Researcher: The target is large ribosomal subunit protein uL22c from Ochrophyta.

Target sequence: MTKLMKTVSASSKYIRISPNKINVIIMKIRGKSYKEALQILKYLPQRAGAIVWQTLYSAVSNAIHNYNFQKENLIIQEAYVNQGPILKRMRPRARGRGFAIEKKISHLTIRVCEI

Starting minibinder: PKKKLTKKEQKEVKKLARKFFKAWKKFFKKAQKAIDKMEGMSDEEFDKADKKIDKALDKLLEKYDKESPYVWDAFLDVMEEELDQ

Computed backbone of the complex, before any changes:
């Protein structure tokens, strides 16, 4: 019997960064404490880093505000990216395939637990 | 590697980081609302909205990156202060 832990999550939809770039970042922070994750994000001042920590901020804020979790006890239990809507192919008459897929939108989810 | 800042320089960077944090929160809230509406757009409308959001994000990041290379570290410190509120 698995004991359910209280978790709190936040999601950012349609992030303007490819899933591959985000996956590299979230693999580094998965399983880390909140403080460790922030230190990792300090070395990623790029667009991807900003979006990841915004989603982390949202999850932590929700945990503190709505669930009275202590910031110091938070662990990033889960972080994952799902593919969001893919731009449908633009419909030029001659060659449409491949052109419209260069910009994928990601759905980033970060889940934290206390302990 | 970043050089050690004087206390006066740290105070000015922190002030700038608070301005950036406010601008960032406003931008992200607007962007999430815009992204929510993009789900039902035609391909052309989607592409225009995507580029608009992308340009606005780039402008915001460039603005504060030009102001100081230390703003990003201070920005994360501001985030922690806001979480304690």
């Amino acid at each position: 019997m698995t004991k359910l832990m209280k978790t709190v999550s936040a999601s950012s939809k349609y992030i303007r960064i490819s899933p591959n770039k985000i996956n590299v970042i979230i693999m580094k922070i998965r399983g880390k404490s909140y403080k460790e994750a922030l230190q990792i994000l300090k070395y990623l001042p790029q667009r991807a880093g900003a979006i990841v920590w915004q989603t982390l901020y949202s999850a932590v804020s929700n945990a503190i505000h709505n669930y009275n979790f202590q910031k110091e006890n938070l662990i990033i239990q889960e972080a994952y990216v799902n593919q969001g809507p893919i731009l449908k192919r633009m419909r030029p008459r001659a060659r449409g395939r491949g052109f419209a897929i260069e910009k994928k939108i990601s759905h980033l989810t970060i889940r934290v637990c206390e302990i | 590697p970043k050089k050690k800042l004087t206390k006066k320089e740290q105070k000015e960077v922190k002030k700038l980081a608070r301005k950036f944090f406010k601008a960032w929160k406003k931008f992200f809230k607007k962007a999430q609302k815009a992204i929510d509406k993009m789900e039902g757009m035609s391909d052309e409308e989607f592409d225009k909205a995507d580029k608009k959001i992308d340009k606005a994000l780039d402008k915001l990041l460039e603005k504060y990156d030009k102001e100081s290379p230390y703003v990003w570290d201070a920005f994360l410190d501001v985030m922690e202060e806001e979480l304690d509120q």

Modeller: Every structure and binding effect here is a computed prediction, not a measurement.

Researcher: The first trial is W72F. In the binder's third helix, W72 rests against target K42, A50 and W53. What happens?

Modeller: Predicted binding is reduced. The variant has no reliable placement on the target, so I can only infer that the smaller ring fills this site less well.

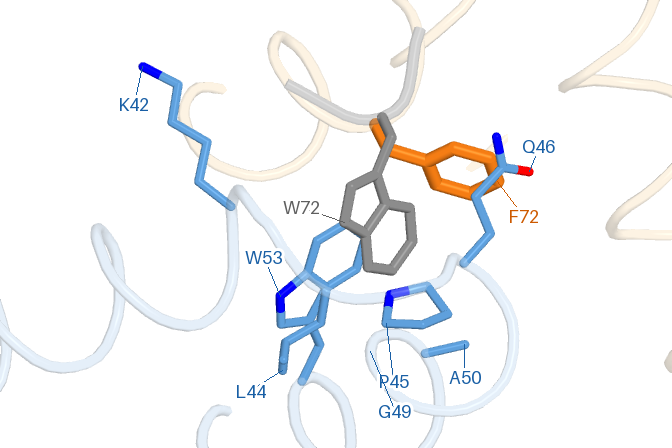
W72F near target K42, A50 and W53, with the old side chain gray, the new one orange and target residues blue. Each close-up shows one of several predicted models, with close polar atoms joined by dashes; the text follows the consensus of the predictions, so the two can differ.

Researcher: And W24N? This first-helix tryptophan touches target A50, W53 and Q54, hydrogen-bonding to Q54.

Modeller: It is predicted to impair binding. The pose is uncertain, but small, polar asparagine probably supplies too little hydrophobic surface.

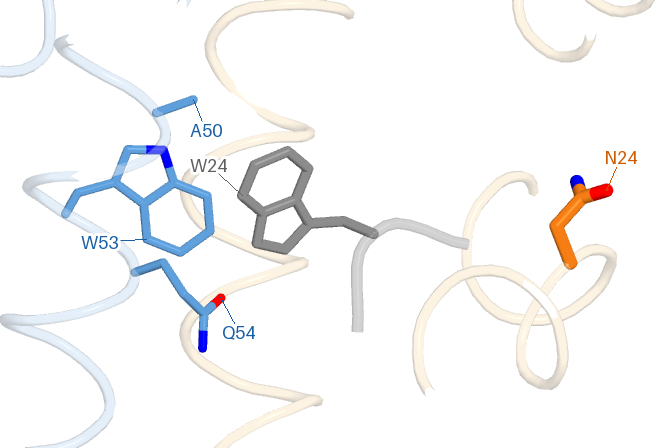
W24N, overlaid on the baseline pose, near target A50, W53 and Q54.

Researcher: What about W72L, replacing the ring beside target K42 and W53?

Modeller: Predicted binding falls, with no dependable pose. Hydrophobic character alone seems insufficient here.

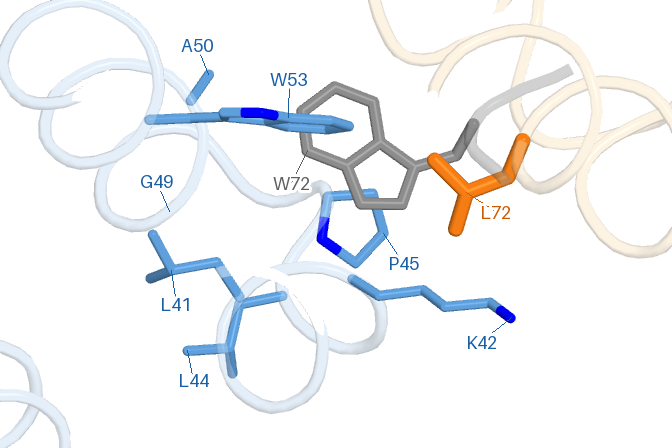
W72L beside target K42, A50 and W53.

Researcher: Next is F21W/F28R/I53V. Binder F21 contacts target W53 and Y57, binder F28 meets target Q54, and binder I53 has no consistent partner.

Modeller: Together they are predicted to impair binding. The new contacts are unclear. Extra bulk at 21 or charge at 28 might interfere, but no mutation is isolated.

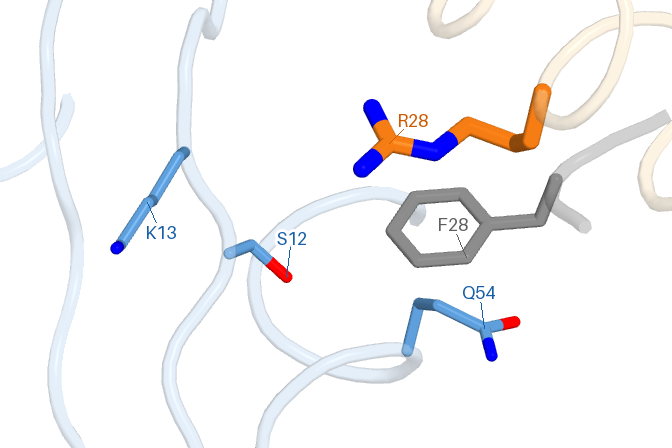
F28R near target S12, K13 and Q54.

Researcher: How does F75V/M79R/E80I fare? Between them, the original third-helix residues cover target Y34, L38, W53 and Y57.

Modeller: Predicted binding is reduced, and the placement is unreliable. Removing a ring and introducing arginine may suit this hydrophobic patch poorly, though their effects cannot be separated from E80I.

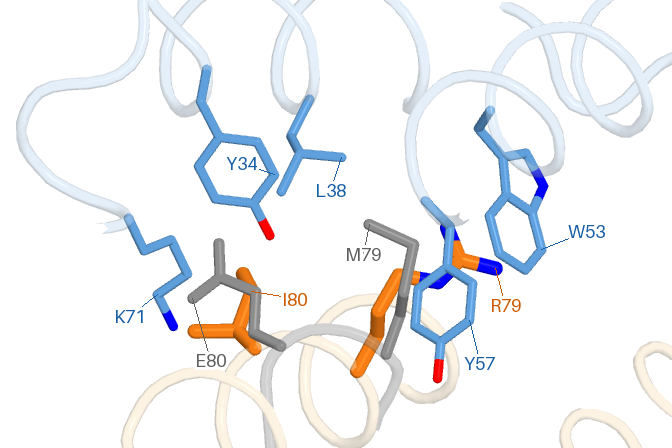
M79R/E80I, overlaid on the baseline pose, near target Y34, L38, W53 and Y57.

Researcher: And F28Q/I35F/F46N? Binder F28 meets target Q54, I35 meets target K13 and Y14, and second-helix F46 meets target L87 and I105.

Modeller: The combination is predicted to impair binding. No trustworthy pose shows whether the two polar replacements or the added bulk at 35 is responsible.

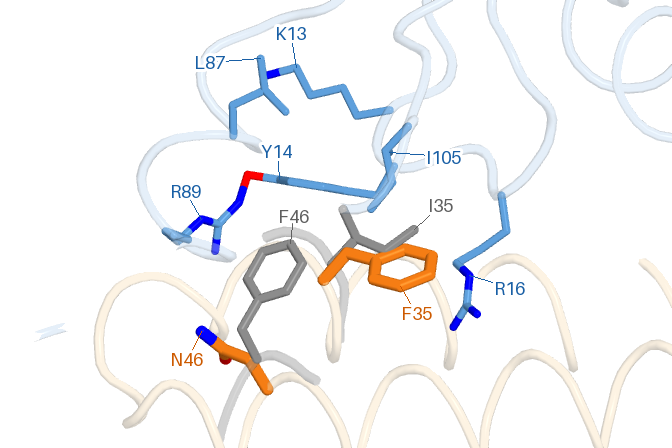
I35F/F46N with target K13, Y14, L87 and I105.

Researcher: Consider F46L/E80K/L83H. Besides F46 at target L87 and I105, this changes E80, against target Y34 and L38, and L83, nestled among target Y34, Y57, V60 and I64.

Modeller: Predicted binding drops, and the geometry is uncertain. Reversing a charge near target K71 could contribute, as could placing polar histidine in a hydrophobic pocket.

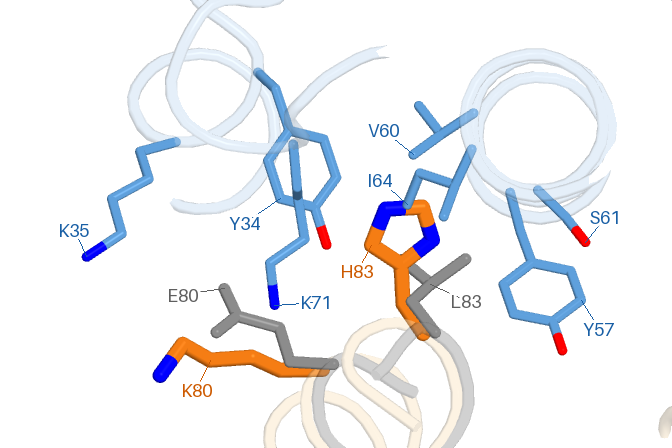
E80K/L83H, overlaid on the baseline pose, near target Y34, Y57, I64 and K71.

Researcher: What does W72D do where tryptophan lies against target K42, A50 and W53?

Modeller: It is predicted to impair binding, leaving no credible pose. Phenylalanine, leucine and aspartate all fall short, suggesting this site needs tryptophan's broad ring.

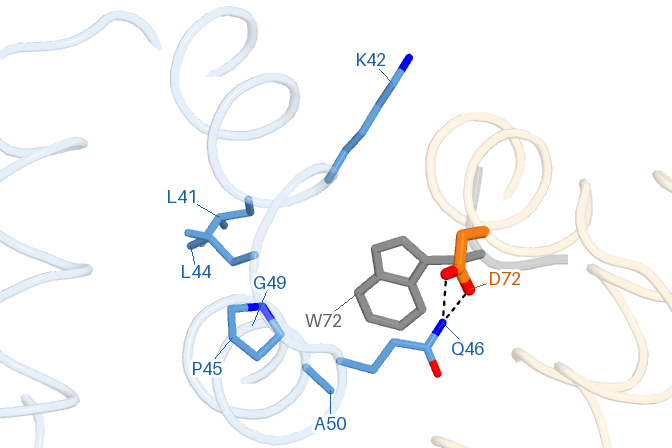
W72D near target L41, K42 and A50.

Researcher: And I35F alone, in the first helix against target K13 and Y14?

Modeller: Predicted binding is reduced. The contacts cannot be established, but the ring may be too bulky. This mutation could account for some of the loss with F28Q/I35F/F46N.

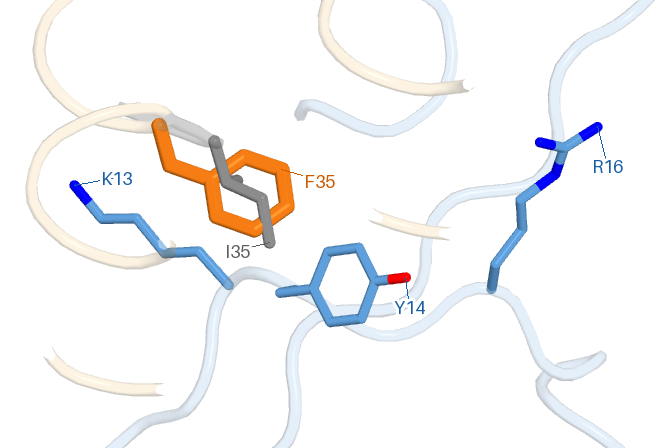
I35F beside target K13, Y14 and R16.

Researcher: Next is Q32N/L76Y/L83E. Binder Q32 grazes target S12 and K13, L76 contacts target K42 and W53, and L83 occupies the target's V60 and I64 pocket.

Modeller: This set is predicted to impair binding. Burying a charge at 83 is a plausible cost, although the pose is doubtful and the mutations come together.

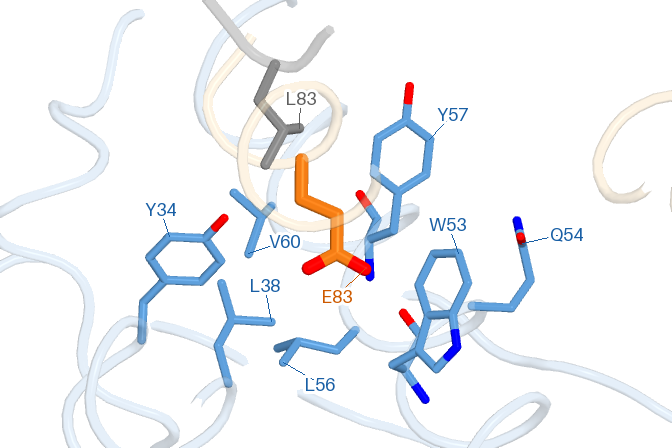
L83E, overlaid on the baseline pose, near target Y34, Y57 and V60.

Researcher: What about L83R alone, in that same pocket?

Modeller: Predicted binding declines, with no settled placement. Every variant with a polar or charged residue here fares worse, suggesting a preference for a nonpolar side chain.

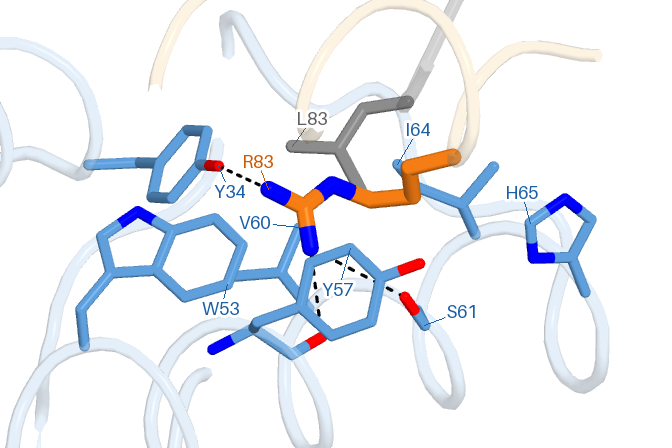
L83R among target Y34, Y57, V60 and I64.

Researcher: The baseline is still the starting design. How about E80D, shortening the acid that touches target Y34 and L38?

Modeller: Predicted binding is greatly improved, and this becomes the baseline. D80 keeps both contacts, hydrogen-bonds to target Y34, and makes a salt bridge and a backbone hydrogen bond with target K71. The shorter side chain probably positions its carboxylate better. Elsewhere, binder F28, D54 and W72 gain contacts with target S12, R16 and Q46 respectively, while binder M79 loses target Y34 and L38.

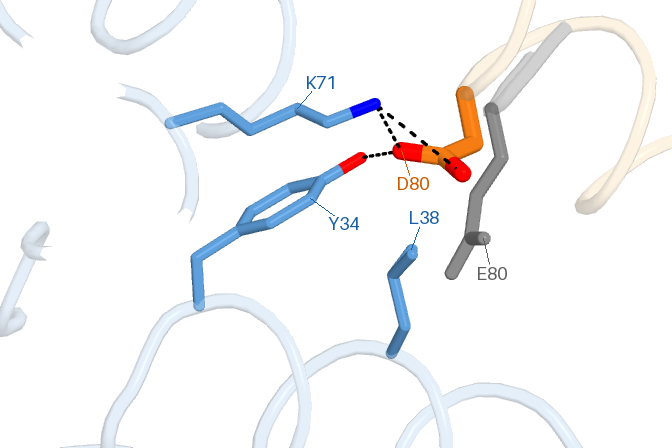
E80D with target Y34, L38 and K71.

Researcher: Then comes W24L/D47E/D73E. Binder W24 now contacts target A50 and hydrogen-bonds to Q54, while D47 and D73 only brush target K103 and K42 respectively.

Modeller: The trio is predicted to improve binding and joins E80D in the baseline. L24 lies against target W53, E47 forms a salt bridge with target K103, and E73 rests on target K42. Binder F21 and F28 also gain contact with target W53. Leucine may allow closer packing while staying hydrophobic, unlike asparagine, and the longer acids may reach the lysines more easily. No single mutation can take the credit.

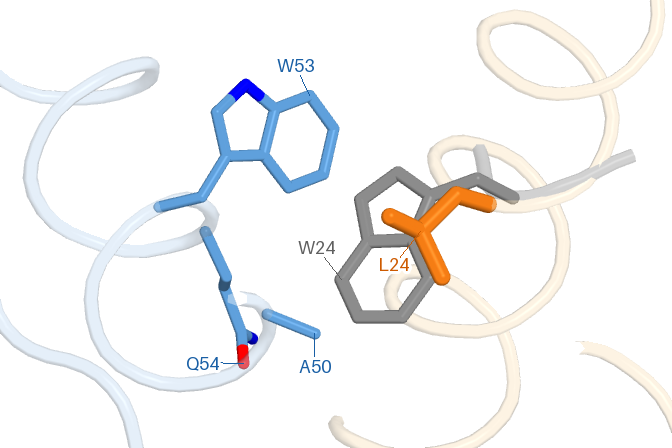
W24L near target A50, W53 and Q54.

Researcher: And I35L/D65E/D80E? Binder I35 now touches target K13 and I105, D65 hydrogen-bonds to target Q46, and D80 engages target Y34, L38 and K71.

Modeller: Predicted binding is reduced. L35 contacts target K13 and I15, E65 scarcely meets Q46, and E80 keeps Y34 and L38 but loses K71. Undoing E80D probably contributes, given its earlier effect alone, though the other mutations may matter too.

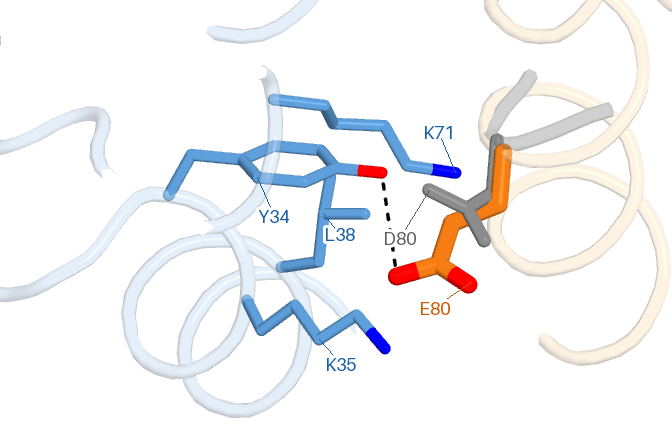
D80E with target Y34, L38 and K71.

Researcher: What about M38Y, where the first-helix methionine leans on target I15?

Modeller: Predicted binding is essentially unchanged, so the baseline keeps methionine. Tyrosine also contacts I15, which may be enough here. Binder I35 loses target I105, and binder E39 loses its backbone hydrogen bond to target R89, with no evident net cost.

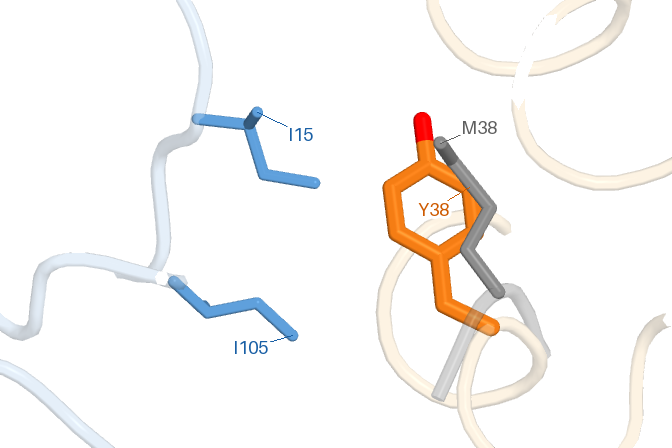
M38Y beside target I15 and I105.

Researcher: And D65G, removing the second-helix side chain that hydrogen-bonds to target Q46?

Modeller: That is predicted to impair binding. G65 makes a backbone hydrogen bond to Q46 instead, while binder E39 and L76 lose target R89 and L38 respectively. Glycine may loosen the helix, and since glutamate hardly engages Q46, aspartate may offer the best reach.

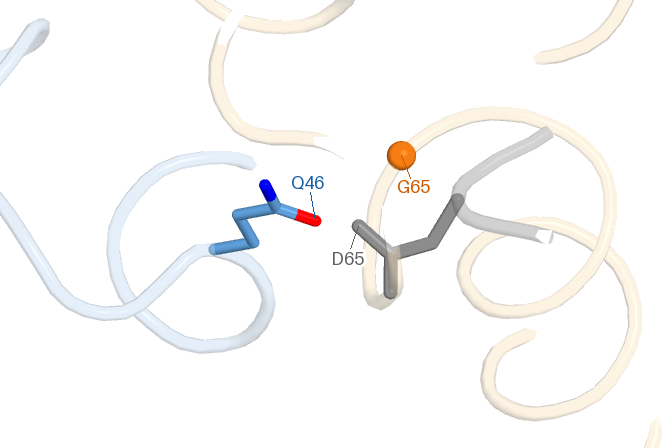
D65G beside target Q46.

Researcher: Which design ranks best overall?

Modeller: The one carrying W24L/D47E/D73E/E80D. Its modelled interface is confident, and predicted binding is greatly improved over the start.

Final sequence: PKKKLTKKEQKEVKKLARKFFKALKKFFKKAQKAIDKMEGMSDEEFEKADKKIDKALDKLLEKYDKESPYVWEAFLDVMDEELDQ

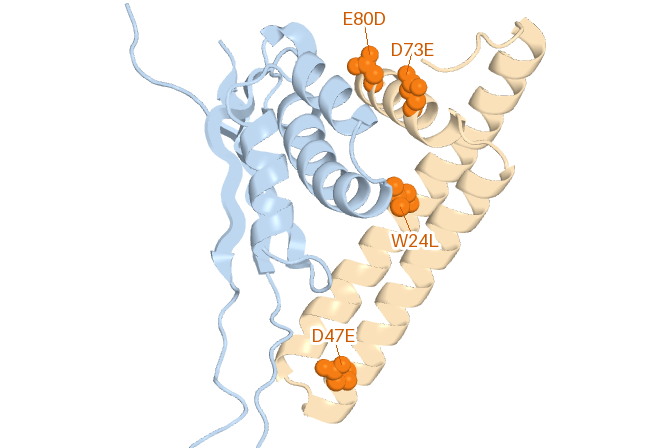
The final complex, with the target pale blue, the binder pale orange and side chains differing from the start as orange spheres.

Researcher: What does this target want from a binder?

Modeller: The predictions favor a hydrophobic face around target W53 and Y57, supplied by binder F21, L24, F28, F75 and M79. They favor tryptophan at 72 against target K42 and A50, leucine at 83 beside target V60 and I64, and isoleucine over phenylalanine at 35.

Around that face, they favor acids paired with the target's basic residues. The clearest case is aspartate at 80, facing target K71 and Y34. Binder E47 meets target K103 and E73 meets target K42, though their support comes only from a combined trial. Binder D50, D54 and D58 engage the target's R16 and R47 patch but are untested.

The predictions argue against shrinking 72, adding a ring at 35, placing asparagine at 24, putting charge at 83, lengthening the acid at 80, or using glycine at 65.